User: This site pairs two kinds of surface: positively charged lysines and arginines, which call for acids, and greasy helix faces, which call for nonpolar side chains. How does one binder serve both? The target is cytochrome c from Neptunomonas, and the binder is a nanobody, with each chain numbered sequentially from its first residue.

Target sequence: MRKLIAGIVFFMSIAGISQAEVATDDYVTYRQSVFNLMGWHFKQMGAMIQGRTDYDATEFKQRAEAVAALAQMPAEGFIPETRDTQLPHHVKPEVWYQTERFDELMQGLVVSTTELAKQAGAEDKDDLRAAFGKVARQCKSCHDRYRERM
Starting nanobody: QVQLVESGGGLVQAGGSLRLSCAASGATFLFQEMTWFRQAPGKEREFVAAVSLDGRSTTYLPSVKGRFTISRDNAKNTVYLQMSSLKPEDTAVYYCGGVENEFWGYFGLYDYWGQGTQVTVSS

This is the structural model for those sequences.
Amino acid sequence: MRKLIAGIVFFMSIAGISQAEVATDDYVTYRQSVFNLMGWHFKQMGAMIQGRTDYDATEFKQRAEAVAALAQMPAEGFIPETRDTQLPHHVKPEVWYQTERFDELMQGLVVSTTELAKQAGAEDKDDLRAAFGKVARQCKSCHDRYRERM
Amino acid sequence: QVQLVESGGGLVQAGGSLRLSCAASGATFLFQEMTWFRQAPGKEREFVAAVSLDGRSTTYLPSVKGRFTISRDNAKNTVYLQMSSLKPEDTAVYYCGGVENEFWGYFGLYDYWGQGTQVTVSS
């Protein structure tokens, strides 16, 4: 990526400068960790929406914003080299062969969580429930297609 | 095919009691969470109570806490709602729902629903 300039090899320690290397199995741990964090926030938001716990608009907004930021992250962890990982996981093989559909569902999650974060703090609870419902369906659609049942 | 079948509804006077049952017929598995909902005319469906697979975790709508008790009998694959001190505002169709993964219950995404049983509380 850097241009080689002939006659200037301040080589010395260029060999000592390296990018951080990510082991293949770290990508699996990465995506699982992101989904766990998203699930943590979704469960507490869902409890408020369902009336199982009291609604707190400040908490709901903070969690919605966290989920919107997290939703952009899992795709990086789905590299082809992890298909045959020996780590425990529940990913169906179809994720590796239906990449366009998987990418569409991932983008749908980013869009729907972003919209939920914008709606959070609105006074109209019907609009909030509808926005949360879109996120919930996005989560379940991806899980039903690409995650083995436990 | 799995069906959830509610029973035990009826007409009762305020202060009275009813016991609702919901049997999961055709299932060879137990739901991770079973839940009661209710819907009064012109209102949205409302969460009432939920119970975990082992029966030890229960959650209640605040307005029914202390008056309603959810329980399950896994040998019969049945969930119950014992309702006491009934009030006219408890009048609704009561539905049971079941999920194979309790996480989806927090989203209101139940895999199976019953047809409902009418509860009418007269003053």

Expert: Mostly through its long third loop, CDR3. In the starting model, the binder's Asp111 and Glu100 form salt bridges with the target's Lys140 and Arg149, while Glu33 in CDR1 pairs with the target's Arg52. Between these charges, the binder's Phe107 packs against the target's Phe42, Phe132 and Ala136, and Leu109 lies on Ala136 and Lys140. Each binding verdict here comes from a score predicted for the interface, and the structures are modelled too; nothing has been measured.

User: Take Gly108Ser + Asp111Asn, both in CDR3. One adds a small polar side chain, the other trades an acid for its neutral amide. What happens?

Expert: This variant is expected to reduce affinity, so the start remains the running best. Asp111 had a salt bridge with the target's Lys140, and Gly108 only grazed the target's Gln50. Neither new side chain is placed reliably in the model. Asparagine has no negative charge to offer the lysine, which probably matters, though the two replacements cannot be separated.

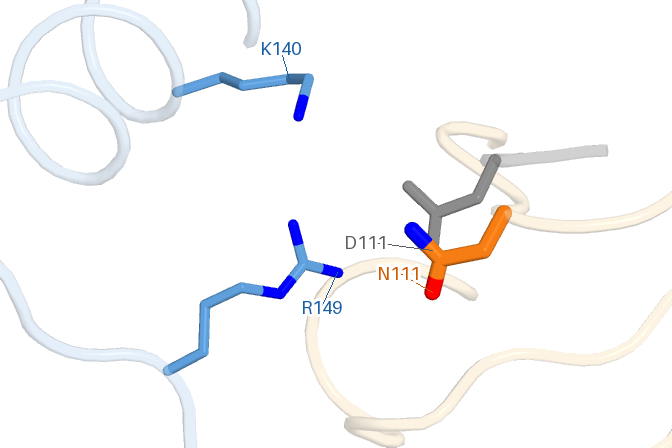
Close-up of Asp111Asn, with the old side chain in gray, the new one in orange and the target's Lys140 and Arg149 in blue. Dashes in these pictures mark polar contacts in a single prediction; the text follows the consensus of the predictions, so the two can differ.

User: Next is Gln32Glu + Trp104Phe. The first is in CDR1, the second in CDR3, where one aromatic ring replaces a larger one. Does the smaller ring suffice?

Expert: Computed binding goes up, and this variant becomes the running best, carrying Glu32 and Phe104 forward. Phe104 rests on the same target residues as Trp104 did: Cys139, Lys140 and His143. Residue 32 has no steady contact before or after. The contacts therefore don't explain the gain, and neither replacement can claim it alone.

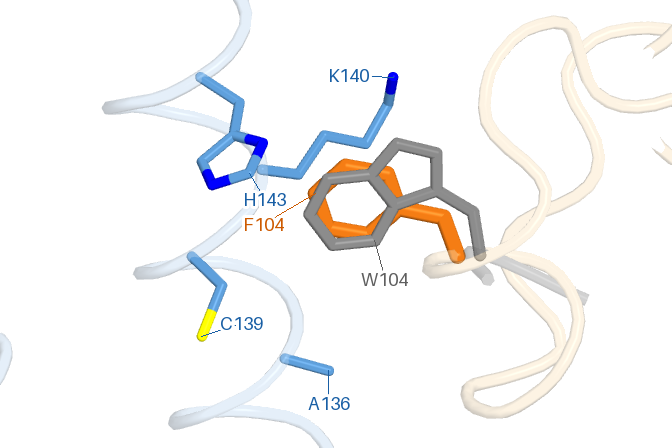
Close-up of Trp104Phe beside the target's Ala136, Cys139, Lys140 and His143.

User: What about Asn101Thr + Gly108His, again both in CDR3?

Expert: Affinity is expected to fall by a large margin, and the running best stands. Asn101 had only slight contact with the target's His143 and Arg147, and Gly108 had little more than a touch on Gln50. The model gives neither new side chain a dependable position. Histidine is far bulkier than glycine and may not fit the loop, but the pair leaves the cause open.

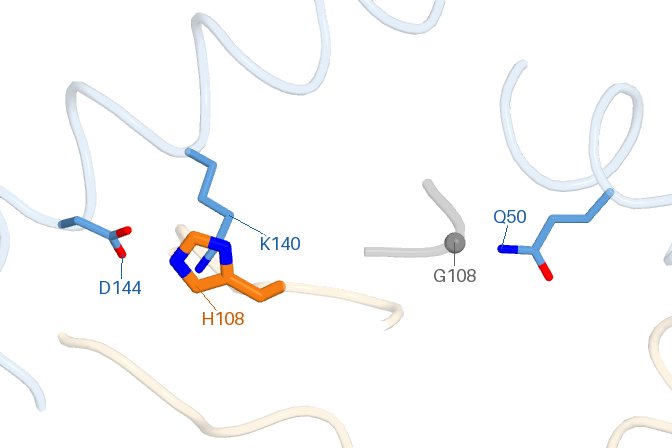
Close-up of Gly108His, laid onto the earlier design's pose, with the target's Gln50, Lys140 and Asp144.

User: Now a single replacement, Tyr106Leu. It exchanges a CDR3 aromatic ring with a hydroxyl for a smaller, purely greasy side chain. Is grease enough here?

Expert: Apparently not: computed binding goes down, and the variant is set aside. Tyr106 packs against the target's Lys43, Ala47 and Arg52, while its backbone hydrogen-bonds to Gln50. Leu106 keeps all of that except the contact with Ala47. The smaller side chain probably covers less of the target.

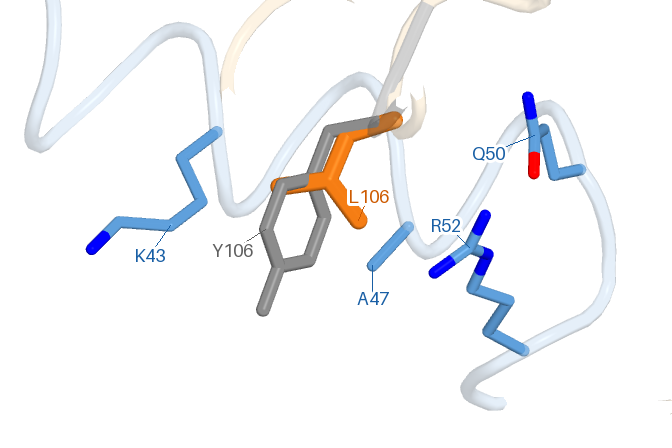
Close-up of Tyr106Leu near the target's Lys43, Ala47, Gln50 and Arg52.

User: Phe104Leu + Gly108Ile puts branched, greasy side chains at two CDR3 positions. How does that pair fare?

Expert: It is expected to reduce affinity strongly, so the running best keeps Phe104 and Gly108. Phe104 had been lying on the target's Cys139, Lys140 and His143, whereas Gly108 barely met Gln50. Neither leucine nor isoleucine settles into a trustworthy position. Losing the aromatic ring and adding bulk at the glycine could both contribute; this variant can't divide the blame.

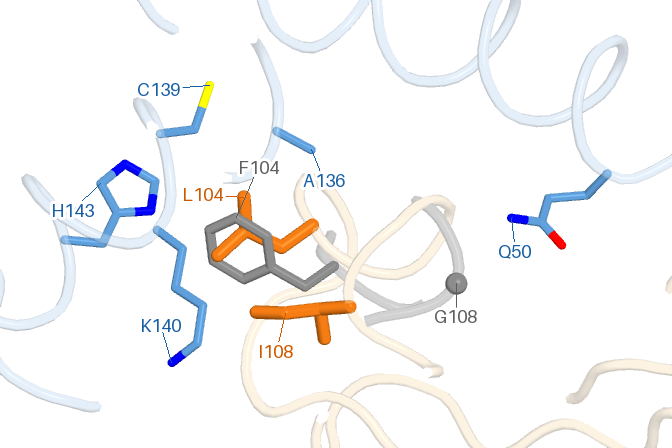
Close-up of Phe104Leu and Gly108Ile with the target's Gln50, Ala136, Cys139, Lys140 and His143.

User: Leu109 sits in CDR3 close to a target lysine. Could Leu109Asp win a new charge pair there?

Expert: The prediction says no: affinity is expected to drop, and Leu109 stays. The leucine packs on the target's Ala136 and Lys140, but Asp109 makes no steady contact with either. The binder's Phe37 does gain packing on the target's Gln50, without rescuing the variant. A charged side chain is likely a poor substitute for grease beside Ala136.

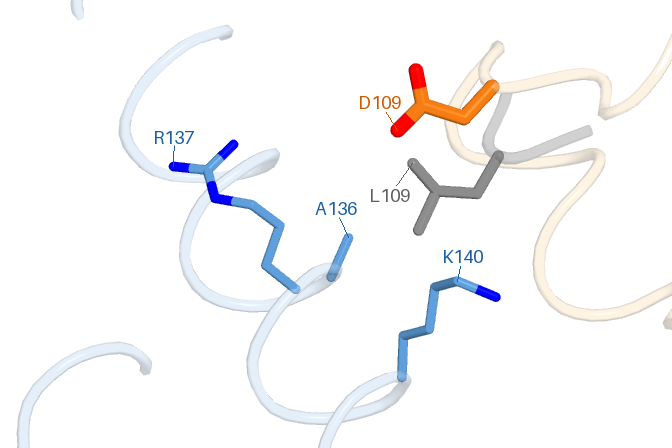
Close-up of Leu109Asp near the target's Ala136, Arg137 and Lys140.

User: Try Gly108Tyr by itself. A large aromatic side chain could reach further across the target from CDR3. Does it pay?

Expert: Computed binding goes down sharply, so the glycine is retained. Yet the contacts look richer: Tyr108 packs on the target's Gln50, which Gly108 scarcely met, and the binder's Tyr106 adds packing on Gly46. The listed contacts don't explain the loss. The cost of fitting a bulky side chain into the loop is one possibility.

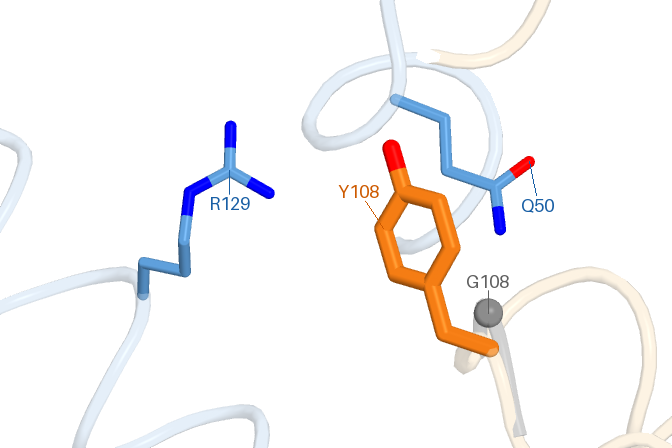
Close-up of Gly108Tyr with the target's Gln50 and Arg129.

User: And the other CDR3 glycine, with Gly105Tyr?

Expert: This variant is expected to reduce affinity by a wide margin, and the running best is unchanged. Gly105 uses its backbone to hydrogen-bond with the target's Gln50 and Arg52. With tyrosine, the model no longer places this residue with confidence. Glycine has no side chain to accommodate, so the added bulk probably disturbs a close backbone approach.

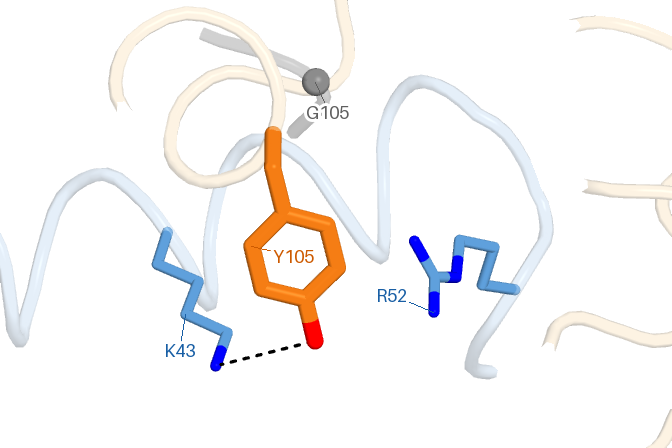
Close-up of Gly105Tyr beside the target's Lys43 and Arg52.

User: Asp111Leu replaces the CDR3 acid with a greasy side chain of similar size. Can packing stand in for charge?

Expert: Not according to the model: predicted affinity falls heavily, and Asp111 remains. The aspartate's salt bridge with the target's Lys140 has no counterpart, since Leu111 isn't confidently placed. Leucine cannot answer the lysine's positive charge, and this time no second replacement clouds the result.

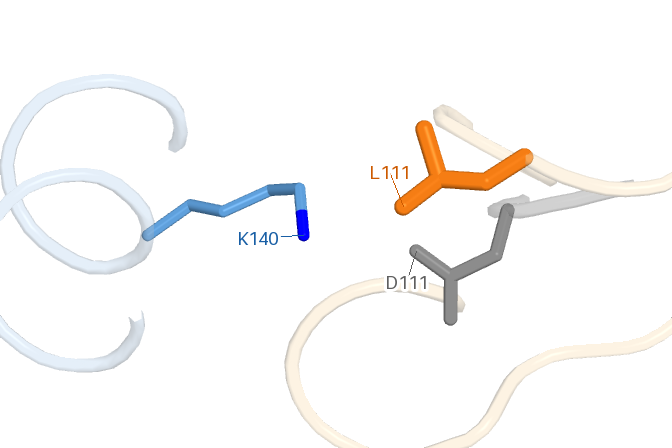
Close-up of Asp111Leu, laid onto the earlier design's pose, with the target's Lys140.

User: Consider Thr35Asn + Tyr106Phe. The CDR1 residue changes its polar group, and the CDR3 ring loses only its hydroxyl. Is the ring alone enough?

Expert: Computed binding goes down, so neither replacement is adopted. Phe106 still packs on the target's Lys43 and Arg52, and its backbone still bonds to Gln50, but contact with Ala47 disappears. Thr35 had just brushed Arg52, and Asn35 has no steady contact. The lost Ala47 packing is a plausible factor, though position 35 may share responsibility.

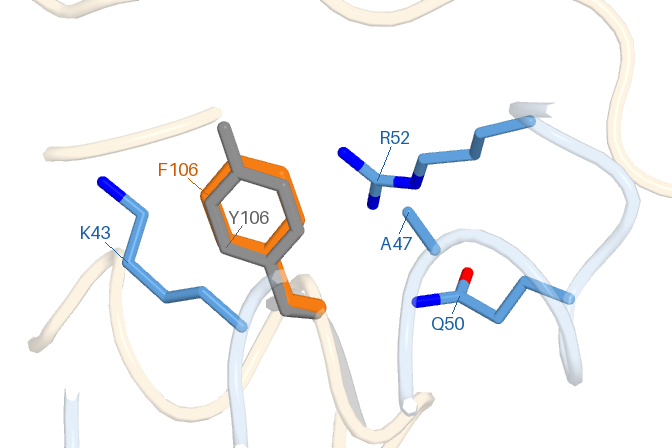
Close-up of Tyr106Phe with the target's Lys43, Ala47, Gln50 and Arg52.

User: Leu30Ile + Tyr110Thr pairs a subtle CDR1 change with the loss of a CDR3 aromatic ring. What is predicted?

Expert: A loss of affinity, leaving the running best as it was. Tyr110 hydrogen-bonds to the target's Arg52, while Thr110 has no steady target contact. Residue 30 meets nothing steadily in either version. Threonine is much shorter than tyrosine, which may be why the bond is lost, but the small change at position 30 was not tested separately.

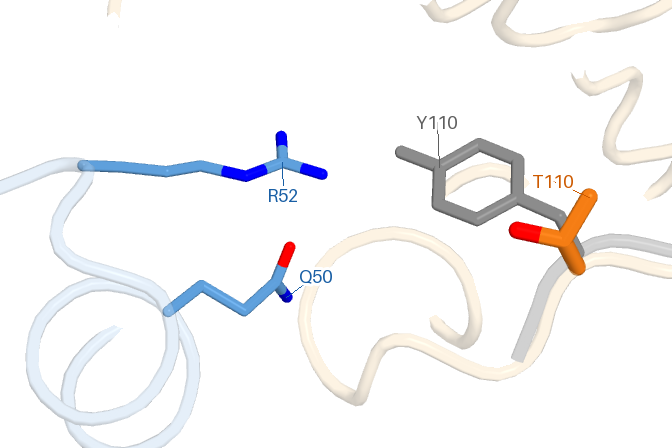
Close-up of Tyr110Thr near the target's Gln50 and Arg52.

User: Back to position 104, with Phe104Gln alone. Glutamine is polar but still fairly long. Can it hold the same surface?

Expert: Only in part, and computed binding goes down; Phe104 stays. Gln104 keeps its packing on the target's Lys140 but loses Cys139 and His143. Contacts thin out nearby as well: the binder's Phe103 leaves the target's Gly39, and Tyr106 leaves Ala47 and Arg52. A flexible polar chain is probably a weaker match for this surface than a flat ring.

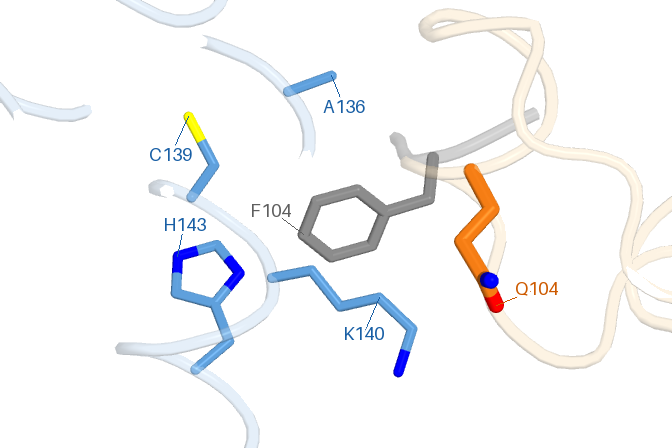
Close-up of Phe104Gln with the target's Ala136, Cys139, Lys140 and His143.

User: Then what of Phe104Ser, which is polar and much smaller?

Expert: It too is expected to reduce affinity, and it is not carried forward. Ser104 has no steady contact with the target, so the packing on Cys139, Lys140 and His143 goes entirely. Serine is likely just too small to cover the area that phenylalanine did.

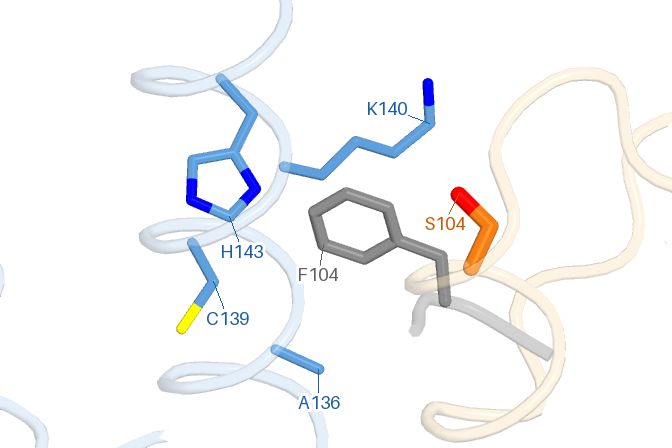
Close-up of Phe104Ser with the target's Ala136, Cys139, Lys140 and His143.

User: Thr35Val + Tyr106Leu revisits the CDR3 leucine alongside a greasier CDR1 residue. Does the company help?

Expert: No, affinity is again predicted to fall, and the running best holds. Leu106 shows the same pattern as it did alone, keeping the target's Lys43, Arg52 and Gln50 but missing Ala47. Val35 lacks even the faint contact Thr35 had with Arg52. Since Tyr106Leu was unfavorable by itself, it probably weighs on this pair too.

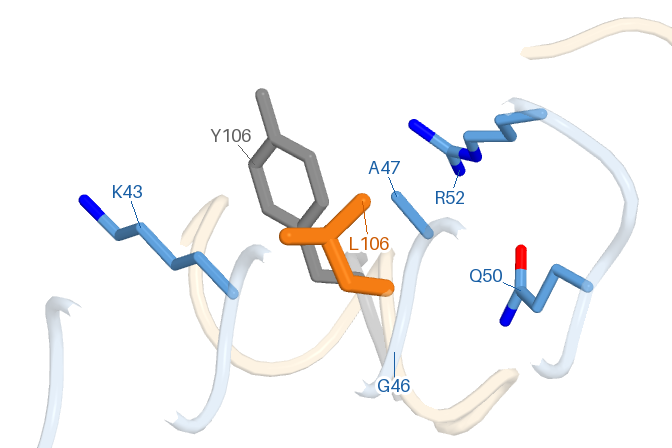
Close-up of Tyr106Leu with the target's Lys43, Gly46, Ala47, Gln50 and Arg52.

User: Phe103Ser + Leu109Lys makes two greasy CDR3 positions polar, one of them positively charged. What follows?

Expert: A large drop in computed binding, so both original residues remain. Phe103 packed on the target's Gly39, and Leu109 on Ala136 and Lys140; neither replacement is modelled in a reliable position. A lysine facing the target's Lys140 would bring like charges together, a likely drawback, but the serine could be costly as well.

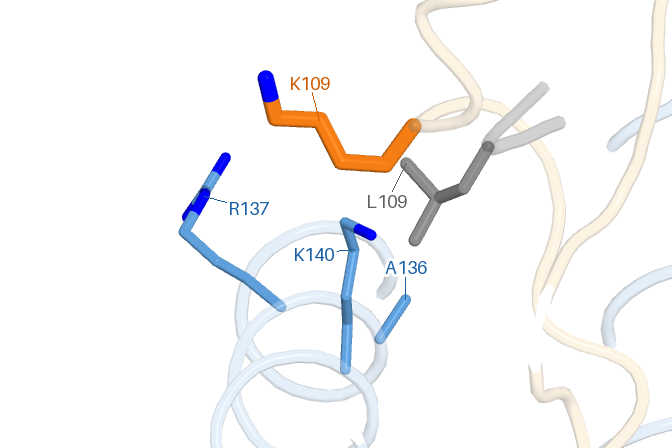
Close-up of Leu109Lys near the target's Ala136, Arg137 and Lys140.

User: Suppose position 103 stays greasy but gives up its ring, as Phe103Leu. Where does that leave the loop?

Expert: Much improved in the prediction: this variant is expected to enhance affinity by a large margin and becomes the running best. Leu103 packs on the target's Lys43, where Phe103 packed on Gly39. The binder's neighboring Glu102 also gains a salt bridge with Lys43. That pairing of opposite charges is a likely source of the benefit, and the single replacement accounts for the whole change.

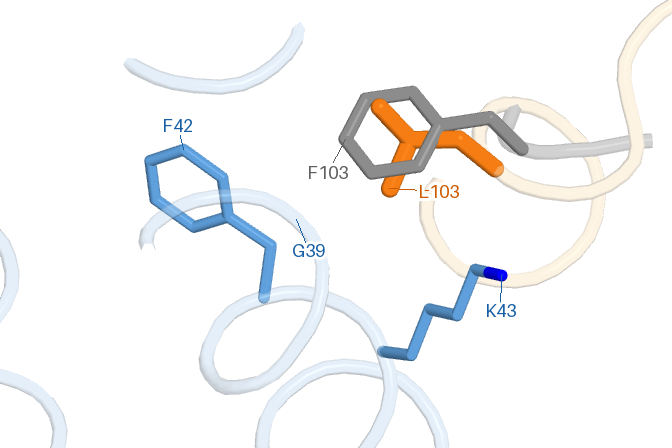
Close-up of Phe103Leu with the target's Gly39, Phe42 and Lys43.

User: Ser52Asn + Gly108Asn places one asparagine in CDR2 and another in CDR3. How do they do?

Expert: Computed binding goes up, and both asparagines enter the running best. Asn108 hydrogen-bonds to the target's Gln50, which Gly108 had barely met. The binder's residue 52 has no steady target contact before or after. A polar amide suits a polar glutamine, so Asn108 may well contribute, but no variant tests it apart from Asn52.

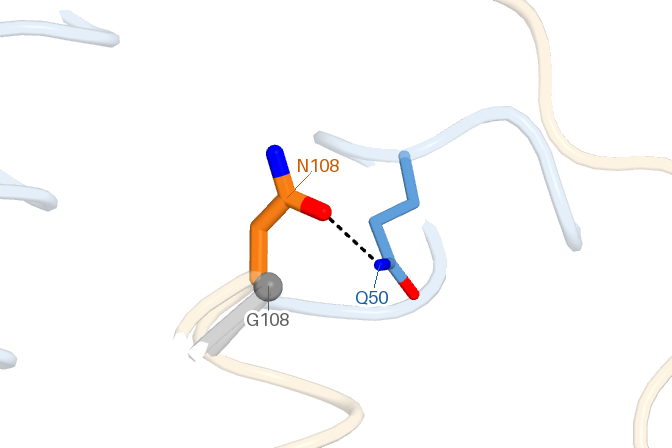
Close-up of Gly108Asn beside the target's Gln50.

User: Now Glu100Gln + Gly105Tyr, in CDR3. The first removes a charge but keeps the length; the second returns tyrosine to position 105, in a changed loop.

Expert: It is expected to reduce affinity severely, so the running best keeps Glu100 and Gly105. Gln100 still packs on and hydrogen-bonds to the target's Arg149, but the salt bridge is gone. Tyr105 packs on and bonds to Arg52, and its backbone still reaches Gln50. Elsewhere, the binder's Glu33 loses its salt bridge with Arg52, Leu103 its packing on Lys43, and Tyr106 its packing on Ala47. Weaker charge pairing is a reasonable inference, with the blame still shared.

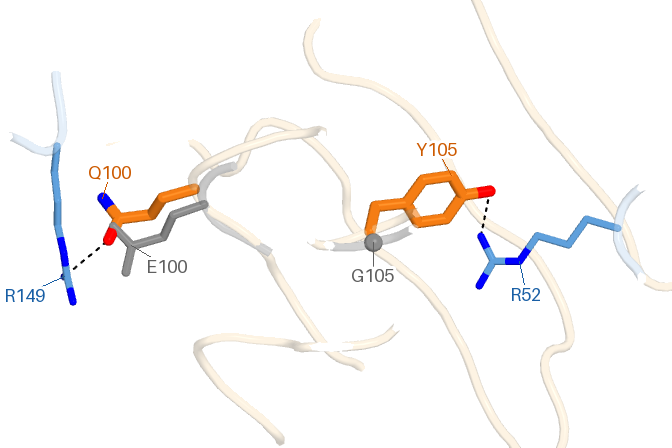
Close-up of Gly105Tyr and Glu100Gln with the target's Arg52 and Arg149.

User: Which design stands at the end, and what does this target want from a binder?

Expert: The best is the variant completed by Ser52Asn + Gly108Asn. It also carries Gln32Glu, Trp104Phe and Phe103Leu, and its predicted affinity is far above the start's.

Final nanobody: QVQLVESGGGLVQAGGSLRLSCAASGATFLFEEMTWFRQAPGKEREFVAAVNLDGRSTTYLPSVKGRFTISRDNAKNTVYLQMSSLKPEDTAVYYCGGVENELFGYFNLYDYWGQGTQVTVSS

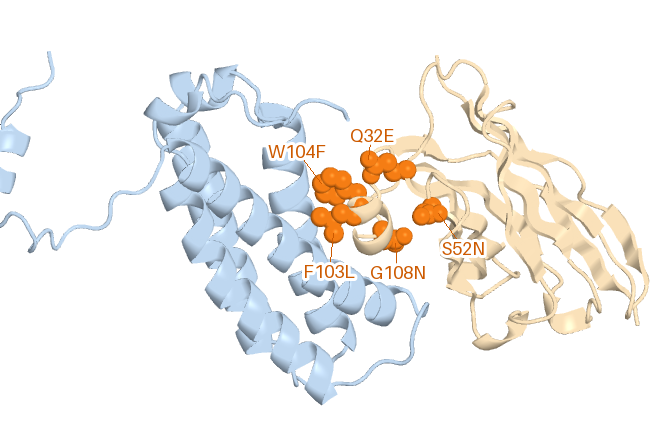
The whole final complex, with the target in pale blue, the binder in pale orange and the side chains that differ from the start as orange spheres.

User: Position by position, what should a designer take from this?

Expert: The predictions favor acids facing the target's basic residues. Asp111 opposite Lys140 has the clearest support, since leucine alone was costly there. Glu33, Glu100 and Glu102 pair with Arg52, Arg149 and Lys43; of these, only Glu100 was replaced, and never alone.

Between the charges, the binder needs grease of the right shape. Position 104 favors an aromatic ring over glutamine or serine, and leucine also did poorly there, though in a pair. Position 109 favors leucine over aspartate, with lysine doubtful. Position 103 favors leucine over phenylalanine. Tyr106 looks better than leucine, and probably better than phenylalanine. Phe107, untested, fills the greasy patch around Phe42 and Phe132, while Tyr110 appears useful for its bond to Arg52.

Keep Gly105 free of a bulky side chain: tyrosine fared badly there both alone and in a pair. At position 108, tyrosine alone was harmful, and histidine and isoleucine failed in pairs; asparagine is the promising choice, though its gain came together with Asn52. Above all, extra contacts don't guarantee a better prediction, as Tyr108 shows.